Substitutions in a nanobody designed against a CRM domain-containing protein

The target was a CRM domain-containing protein from an Opitutae bacterium.

Target sequence: MIPSTGKERRTLKSMAKVRTVDIKIGKKGLTENAIKEIKIVLERDKMIKVAFSQEKIKRAELVKTLEDSLNSTLIELVGKTATFVI

Starting nanobody, numbered sequentially along the chain: QVQLVESGGGLVQAGGSLRLSCAASGFTSDVWRMEWYRQAPGKEREGVANILGSGHGTRYADSVKGRFTISRDNAKNTVYLQMNSLKPEDTAVYYCNVDEVTEDEKLEDYWGQGTQVTVSA

Predicted starting complex, target first:
Amino acid sequence: MIPSTGKERRTLKSMAKVRTVDIKIGKKGLTENAIKEIKIVLERDKMIKVAFSQEKIKRAELVKTLEDSLNSTLIELVGKTATFVI
Amino acid sequence: QVQLVESGGGLVQAGGSLRLSCAASGFTSDVWRMEWYRQAPGKEREGVANILGSGHGTRYADSVKGRFTISRDNAKNTVYLQMNSLKPEDTAVYYCNVDEVTEDEKLEDYWGQGTQVTVSA
């Protein structure tokens, strides 16, 4: 889903800043089980915060994959954590 | 300075086509996502389409699917919105929004000034 307004984007970013990490993606990357868990949280909460153990380049690839394959929107990126919304 | 320059708006009859462009410059890091939003008078700004920085992955609002196509020229840092089969309800100011992942790995966004699209019956 595409966020509808600039106000909505700021609100979502504020919510993301206070959310604790829901799942950490280990060295195995986006396993089938990890993707399944991510989908469950996204459907339930409409937001998920994910932490990555990978290096910058690989981490960016995984973030792009999550945004695209889960039809979600990256709303915040801070260091090794990324927050997605639907 | 980051600059977003939209162009291509205008007056067109229903059923017609327009192509919008948004040229982005002044970014020091990677462009993550480029988006089009629109705002009709008295209404909230709504998302229309977006495309990821690699040109991979496009998304559309239901009201424009099949009629609008977003594309990107990475060499020019330019995003396009091809609008076909235009309807009076597409009348709005169209805005470009660009997300950048900065060197310190933060997601920041920038807005253009908008370009008017008017679709007459």

All structures and binding effects described here were computed predictions, and none was measured.

Mutant 1. Carrying p.Ala49Ser and p.Lys106Asp, the predicted complex appeared less stable than that of the starting nanobody, the first parent sequence. Framework residue 49 only grazed target Ile2, whether as alanine or serine. In CDR3, Lys106 had brushed target Leu77, and aspartate also brushed Val78 and Gly79. The charge reversal found no complementary partner, but such faint contacts did not explain the loss. Neither substitution was kept.

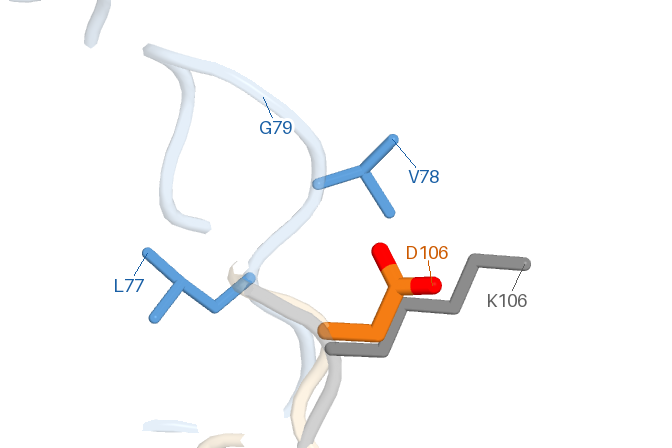
Binder p.Lys106Asp is shown near target Leu77, Val78 and Gly79, with the old side chain gray, the new one orange and target residues blue. In every panel, a dashed line is a polar contact in that particular model; only those that persist from model to model count as bonds in the text.

Mutant 2. When it came to p.Asp99Phe and p.Lys106Arg, predicted binding got better. In CDR3, Asp99 had formed a salt bridge with target Arg9, whereas phenylalanine rested against that side chain. An aromatic face suits arginine's flat, charged end, and binder Arg33 also ceased to lie near the like charge of Arg9. Either could have helped. Arg106 touched target Leu77 and Val78 only lightly. Both substitutions entered the parent sequence.

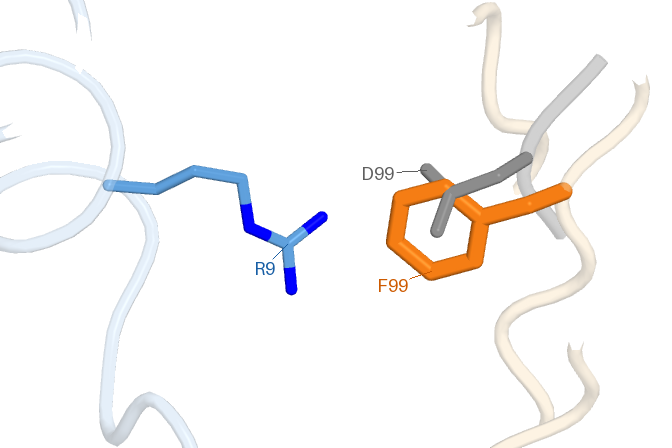
Binder p.Asp99Phe is shown with target Arg9.

Mutant 3. With p.Arg106Lys and p.Leu107Glu introduced, predicted affinity fell sharply, and the nanobody could no longer be placed reliably on the target. In the parent sequence, Leu107 of CDR3 lay against Leu74 and Ile75 on a target strand. Since Lys106 had been tolerated in the starting design, the likelier cause was a charge placed against these nonpolar residues. The mutant was discarded.

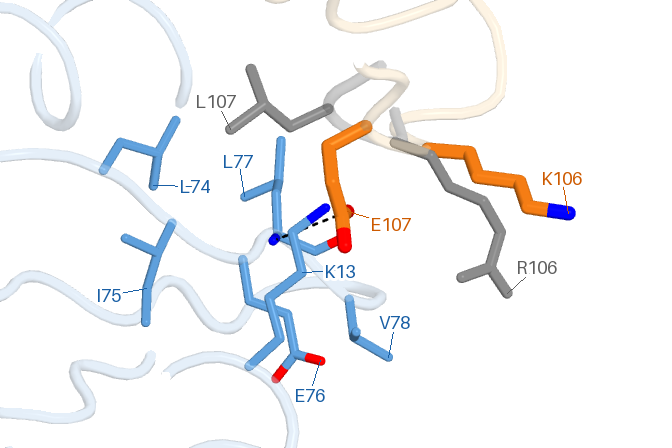
Binder p.Leu107Glu and p.Arg106Lys are shown with target Lys13 and Leu74 through Val78.

Mutant 4. The predicted effect of p.Asp30His and p.Val48Ile on binding was favorable. Residue 30, in CDR1, had no consistent target contact before or after. Framework Val48 had grazed target Ile2, and isoleucine grazed Pro3 instead. The contacts offered no clear reason for the gain, and both substitutions were carried forward.

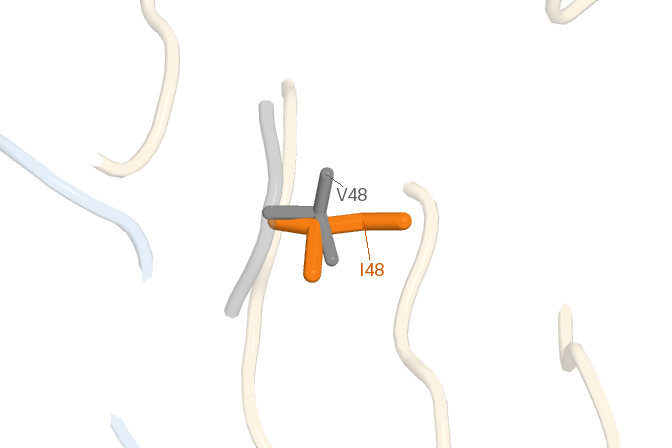
Binder p.Val48Ile is shown, with no target residue close enough to be drawn.

Mutant 5. Carrying p.Glu103Tyr and p.Leu107Lys, the modelled complex appeared far less stable than that of the parent sequence, and its arrangement was uncertain. Glu103 in CDR3 had made a backbone hydrogen bond to target Lys56. Leu107 again gave way to a charged residue, this time positive. This suggested that target Leu74 and Ile75 suited neither charge, although Tyr103 may have contributed. Both substitutions were dropped.

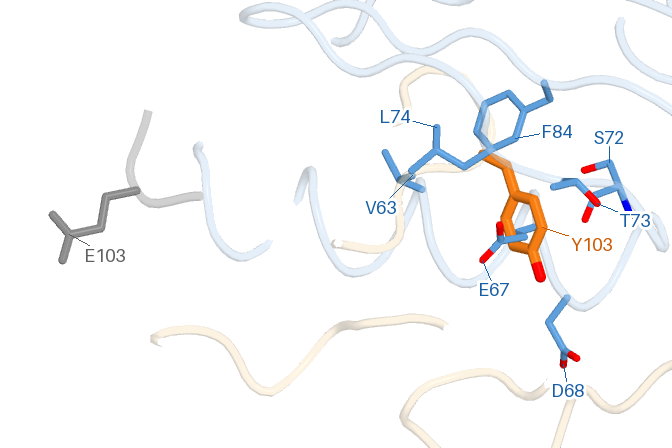
Binder p.Glu103Tyr is shown with the mutant laid onto the earlier design's pose, and the target residues drawn include Val63, Glu67, Asp68 and Leu74.

Mutant 6. As for p.Phe99Asp and p.Glu105Asp, predicted binding got worse. Asp99 regained its salt bridge with target Arg9, and binder Asp109 gained one with Lys13. However, binder Arg33 again sat near Arg9, and binder Asn97 lost its hydrogen bond to it. In CDR3, Asp105 preserved the glutamate's contact with target Lys56 and salt bridge with target Arg59, so removing the ring seemed the likelier cause. The parent sequence was retained.

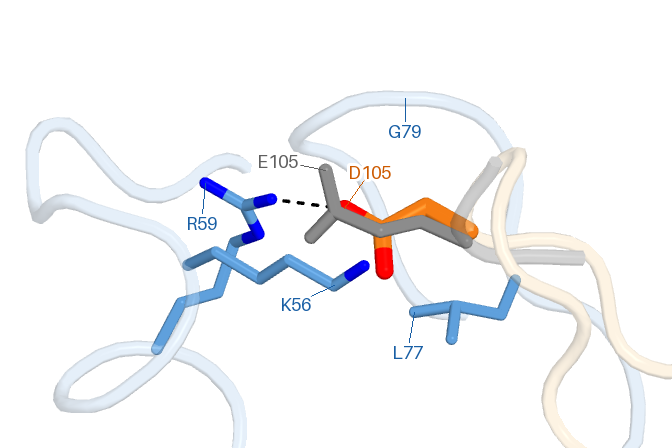
Binder p.Glu105Asp is shown with target Lys56, Arg59, Leu77 and Gly79.

Mutant 7. With p.Ile48Lys and p.Gly53Ala introduced, predicted affinity rose. Residue 48 remained at the fringe, just touching target Pro3. In CDR2, Gly53 had made no lasting contact, whereas alanine settled against Lys64 on a target helix. A methyl group can cover part of lysine's hydrocarbon stem, and alanine also restricts a loop more than glycine does, although neither substitution was tested alone. Both joined the parent sequence.

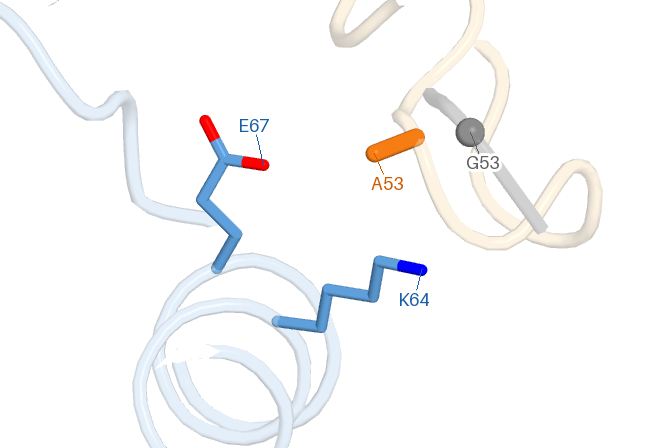
Binder p.Gly53Ala is shown with target Lys64 and Glu67.

Mutant 8. The predicted effect of p.Ala49Leu and p.Ala53Thr on binding was strongly detrimental. Leu49 lost alanine's slight contact with target Pro3, and Thr53 lost the contact with Lys64. Binder Glu35 and Tyr37 also stopped resting on Pro3, and Tyr37 lost its hydrogen bond to the backbone of target Ser4. A bulkier framework residue may have disturbed the surface holding the target's N-terminal segment, or branched threonine may have fitted CDR2 poorly. Neither was kept.

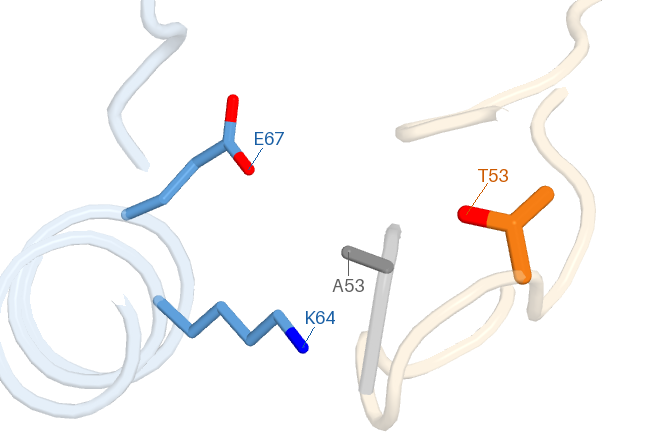
Binder p.Ala53Thr is shown with target Lys64 and Glu67.

Mutant 9. Carrying p.Gly47Glu and p.Asn97Ser, the predicted complex appeared much less stable than that of the parent sequence. Framework Gly47 had skimmed target Ile2 and Pro3, while glutamate lay against Ile2 and made a backbone hydrogen bond with Ser4. Ser97 in CDR3 kept the hydrogen bond to target Arg9, which binder Asp109 and Trp111 now leaned against. Yet binder Glu35 and Tyr37 lost the same contacts as in mutant 8, suggesting that the new side chain at 47 displaced the N-terminal segment. The mutant was rejected.

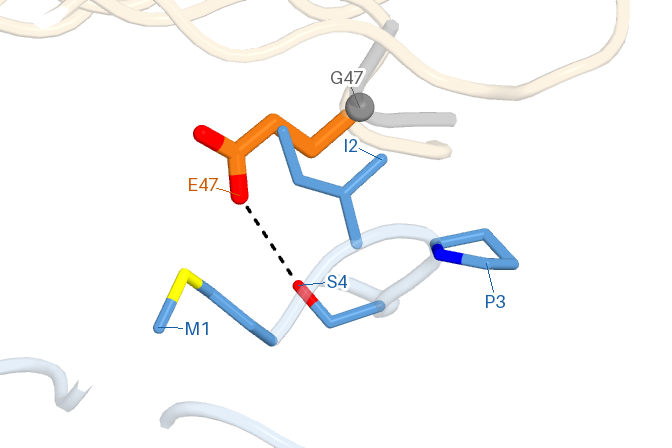
Binder p.Gly47Glu is shown with target Met1, Ile2, Pro3 and Ser4.

Mutant 10. When it came to p.Ala53Glu and p.Glu105Phe, predicted binding stayed about where it was. Glu53 kept the contact with target Lys64 and added a salt bridge. Phe105 gave up the contact with target Lys56 and the salt bridge with target Arg59, instead lying across Arg59, Ala60 and Leu77. Elsewhere, binder Arg59 lost a hydrogen bond to the backbone of target Glu67. Gains and losses may have cancelled, and the parent sequence stood.

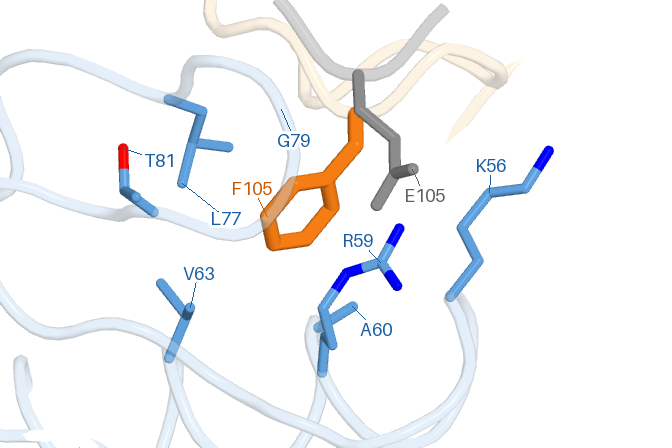
Binder p.Glu105Phe is shown with target residues including Lys56, Arg59, Ala60 and Leu77.

Mutant 11. With p.His30Asp and p.Phe99Asp introduced, predicted affinity fell. In the current parent sequence, His30 formed a hydrogen bond with target Lys64. Aspartate made no stable contact despite its complementary charge, perhaps because it was too short. Asp99 once more traded ring contact for a salt bridge with target Arg9, and binder Arg33 again lay near that like charge. This supported phenylalanine at 99, and both reversions were dropped.

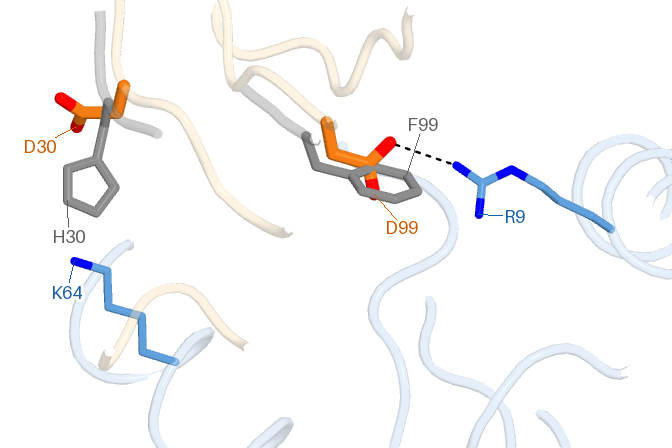
Binder p.Phe99Asp and p.His30Asp are shown with target Arg9 and Lys64.

Mutant 12. The predicted effect of p.Gly47Asn and p.Leu107Tyr on binding was severely detrimental, leaving no trustworthy docking arrangement. Asparagine added bulk where glycine had adjoined target Ile2 and Pro3. Tyrosine put a larger, more polar group where leucine had met target Leu74 and Ile75. Both positions had already featured in large predicted losses, so either could have been responsible. The parent sequence was unchanged.

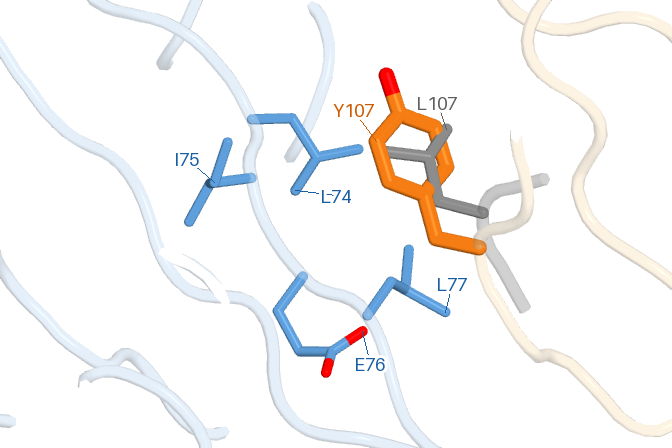
Binder p.Leu107Tyr is shown with target Leu74, Ile75, Glu76 and Leu77.

Mutant 13. Carrying p.Phe99Trp and p.Arg106Trp, the modelled complex appeared less stable than that of the parent sequence. Trp99 still lay against target Arg9 and also reached Lys13. Trp106 rested on target Val78, where arginine had only brushed Leu77. The added contacts did not explain the decline, though the larger rings may have been harder to accommodate in CDR3. Neither was retained.

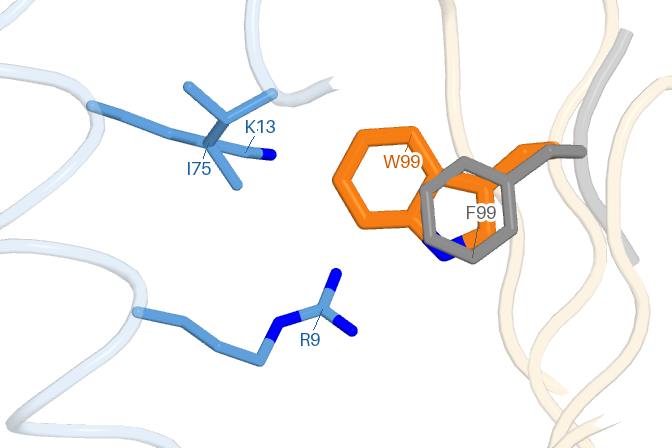
Binder p.Phe99Trp is shown with target Arg9, Lys13 and Ile75.

Mutant 14. As for p.His30Glu, p.Leu52Thr and p.Glu105Asp, predicted binding got better. Glu30 replaced the hydrogen bond to target Lys64 with a salt bridge. In CDR2, Leu52 had lain against acidic target Glu67 and Asp68, whereas threonine offered Asp68 a hydrogen bond. Asp105 formed salt bridges with both target Lys56 and Arg59 and contacted Gly79, while binder Thr102 gained a backbone hydrogen bond to Lys56. Better polar pairing apparently outweighed lost contacts with target Pro3 and Ser4. No substitution could be credited alone, and all entered the parent sequence.

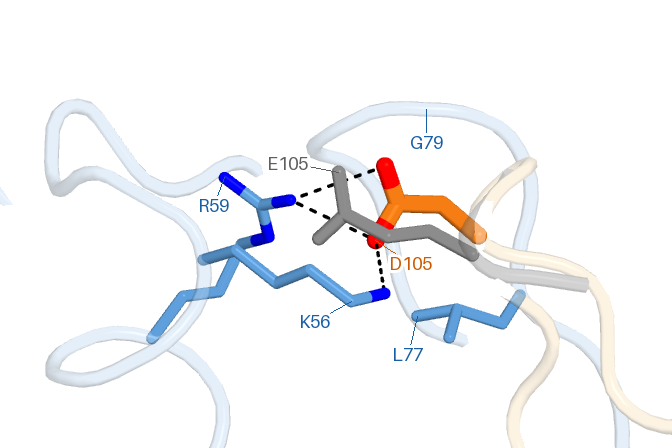
Binder p.Glu105Asp is shown with target Lys56, Arg59, Leu77 and Gly79.

Mutant 15. With p.Glu30Asp, p.Thr102Val and p.Glu103Trp introduced, predicted affinity fell steeply. Asp30 lost the salt bridge with target Lys64, again suggesting insufficient reach. Val102 lost the backbone hydrogen bond to target Lys56, and Trp103 lost glutamate's slight contact with it. Binder Asp105 also left target Gly79, so the hydrophobic replacements may have reshaped CDR3. The mutant was discarded.

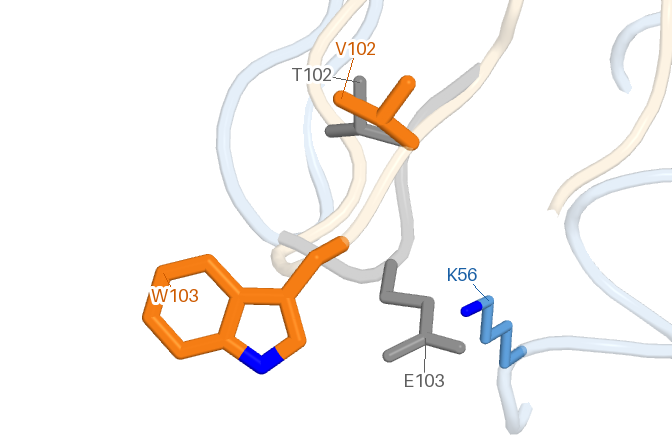
Binder p.Glu103Trp and p.Thr102Val are shown with target Lys56.

Mutant 16. The predicted effect of p.Asn50Tyr and p.Ala53His on binding was markedly detrimental. In CDR2, Asn50 had only grazed target Ile2, while tyrosine lay against it and hydrogen-bonded to Thr73. His53 kept the contact with target Lys64. However, binder Arg59 lost its hydrogen bonds to target Asn71, Ser72 and Thr73, gaining only a backbone bond to Asn71. Tyrosine plausibly crowded the arginine out, though His53 could not be cleared. Neither substitution was kept.

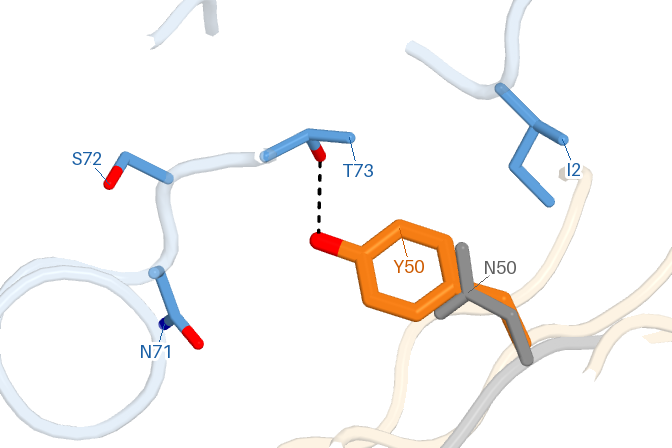
Binder p.Asn50Tyr is shown with target Ile2, Asn71, Ser72 and Thr73.

The best design overall was mutant 14, which had a confidently modelled interface and was predicted to bind far better than the starting nanobody. It carried p.Asp30Glu, p.Val48Lys, p.Leu52Thr, p.Gly53Ala, p.Asp99Phe, p.Glu105Asp and p.Lys106Arg.

Final sequence: QVQLVESGGGLVQAGGSLRLSCAASGFTSEVWRMEWYRQAPGKEREGKANITASGHGTRYADSVKGRFTISRDNAKNTVYLQMNSLKPEDTAVYYCNVFEVTEDDRLEDYWGQGTQVTVSA

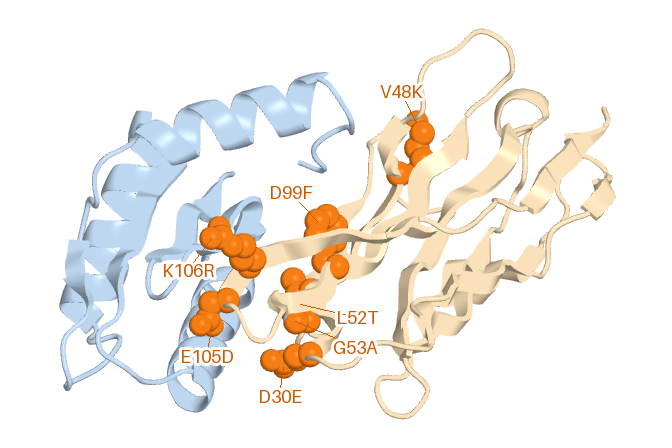
The final complex is shown with the target pale blue, the binder pale orange and the side chains that differ from the start as orange spheres.

The predictions favored a binder with a nonpolar core of contacts: Leu107 against target Leu74 and Ile75, Val101 against Leu77, and Trp32 across Ala60, Val63, Lys64, Glu67 and Leu74. At target Arg9, they favored a phenylalanine at 99, alongside acidic binder Glu35 and Asp109 and hydrogen bonds from Tyr37 and Asn97.

Around this core, they favored matched polar partners. Binder Glu30 reached target Lys64, with Ala53 alongside, and Asp105 paired with target Lys56 and Arg59. The hydroxyls of binder Thr52 and Ser54 served target Asp68. Binder Arg33 paired with target Glu67, while binder Arg59 bonded to target Asn71 through Thr73.

Although substitutions were always tested in combination, the predictions argued against charge or tyrosine at binder position 107, added bulk at 47, 49 or 50, aspartate at 30 or 99, tryptophans at 99 and 106, and hydrophobic replacements at 102 and 103. New contacts often brought no predicted benefit when established ones were lost in exchange.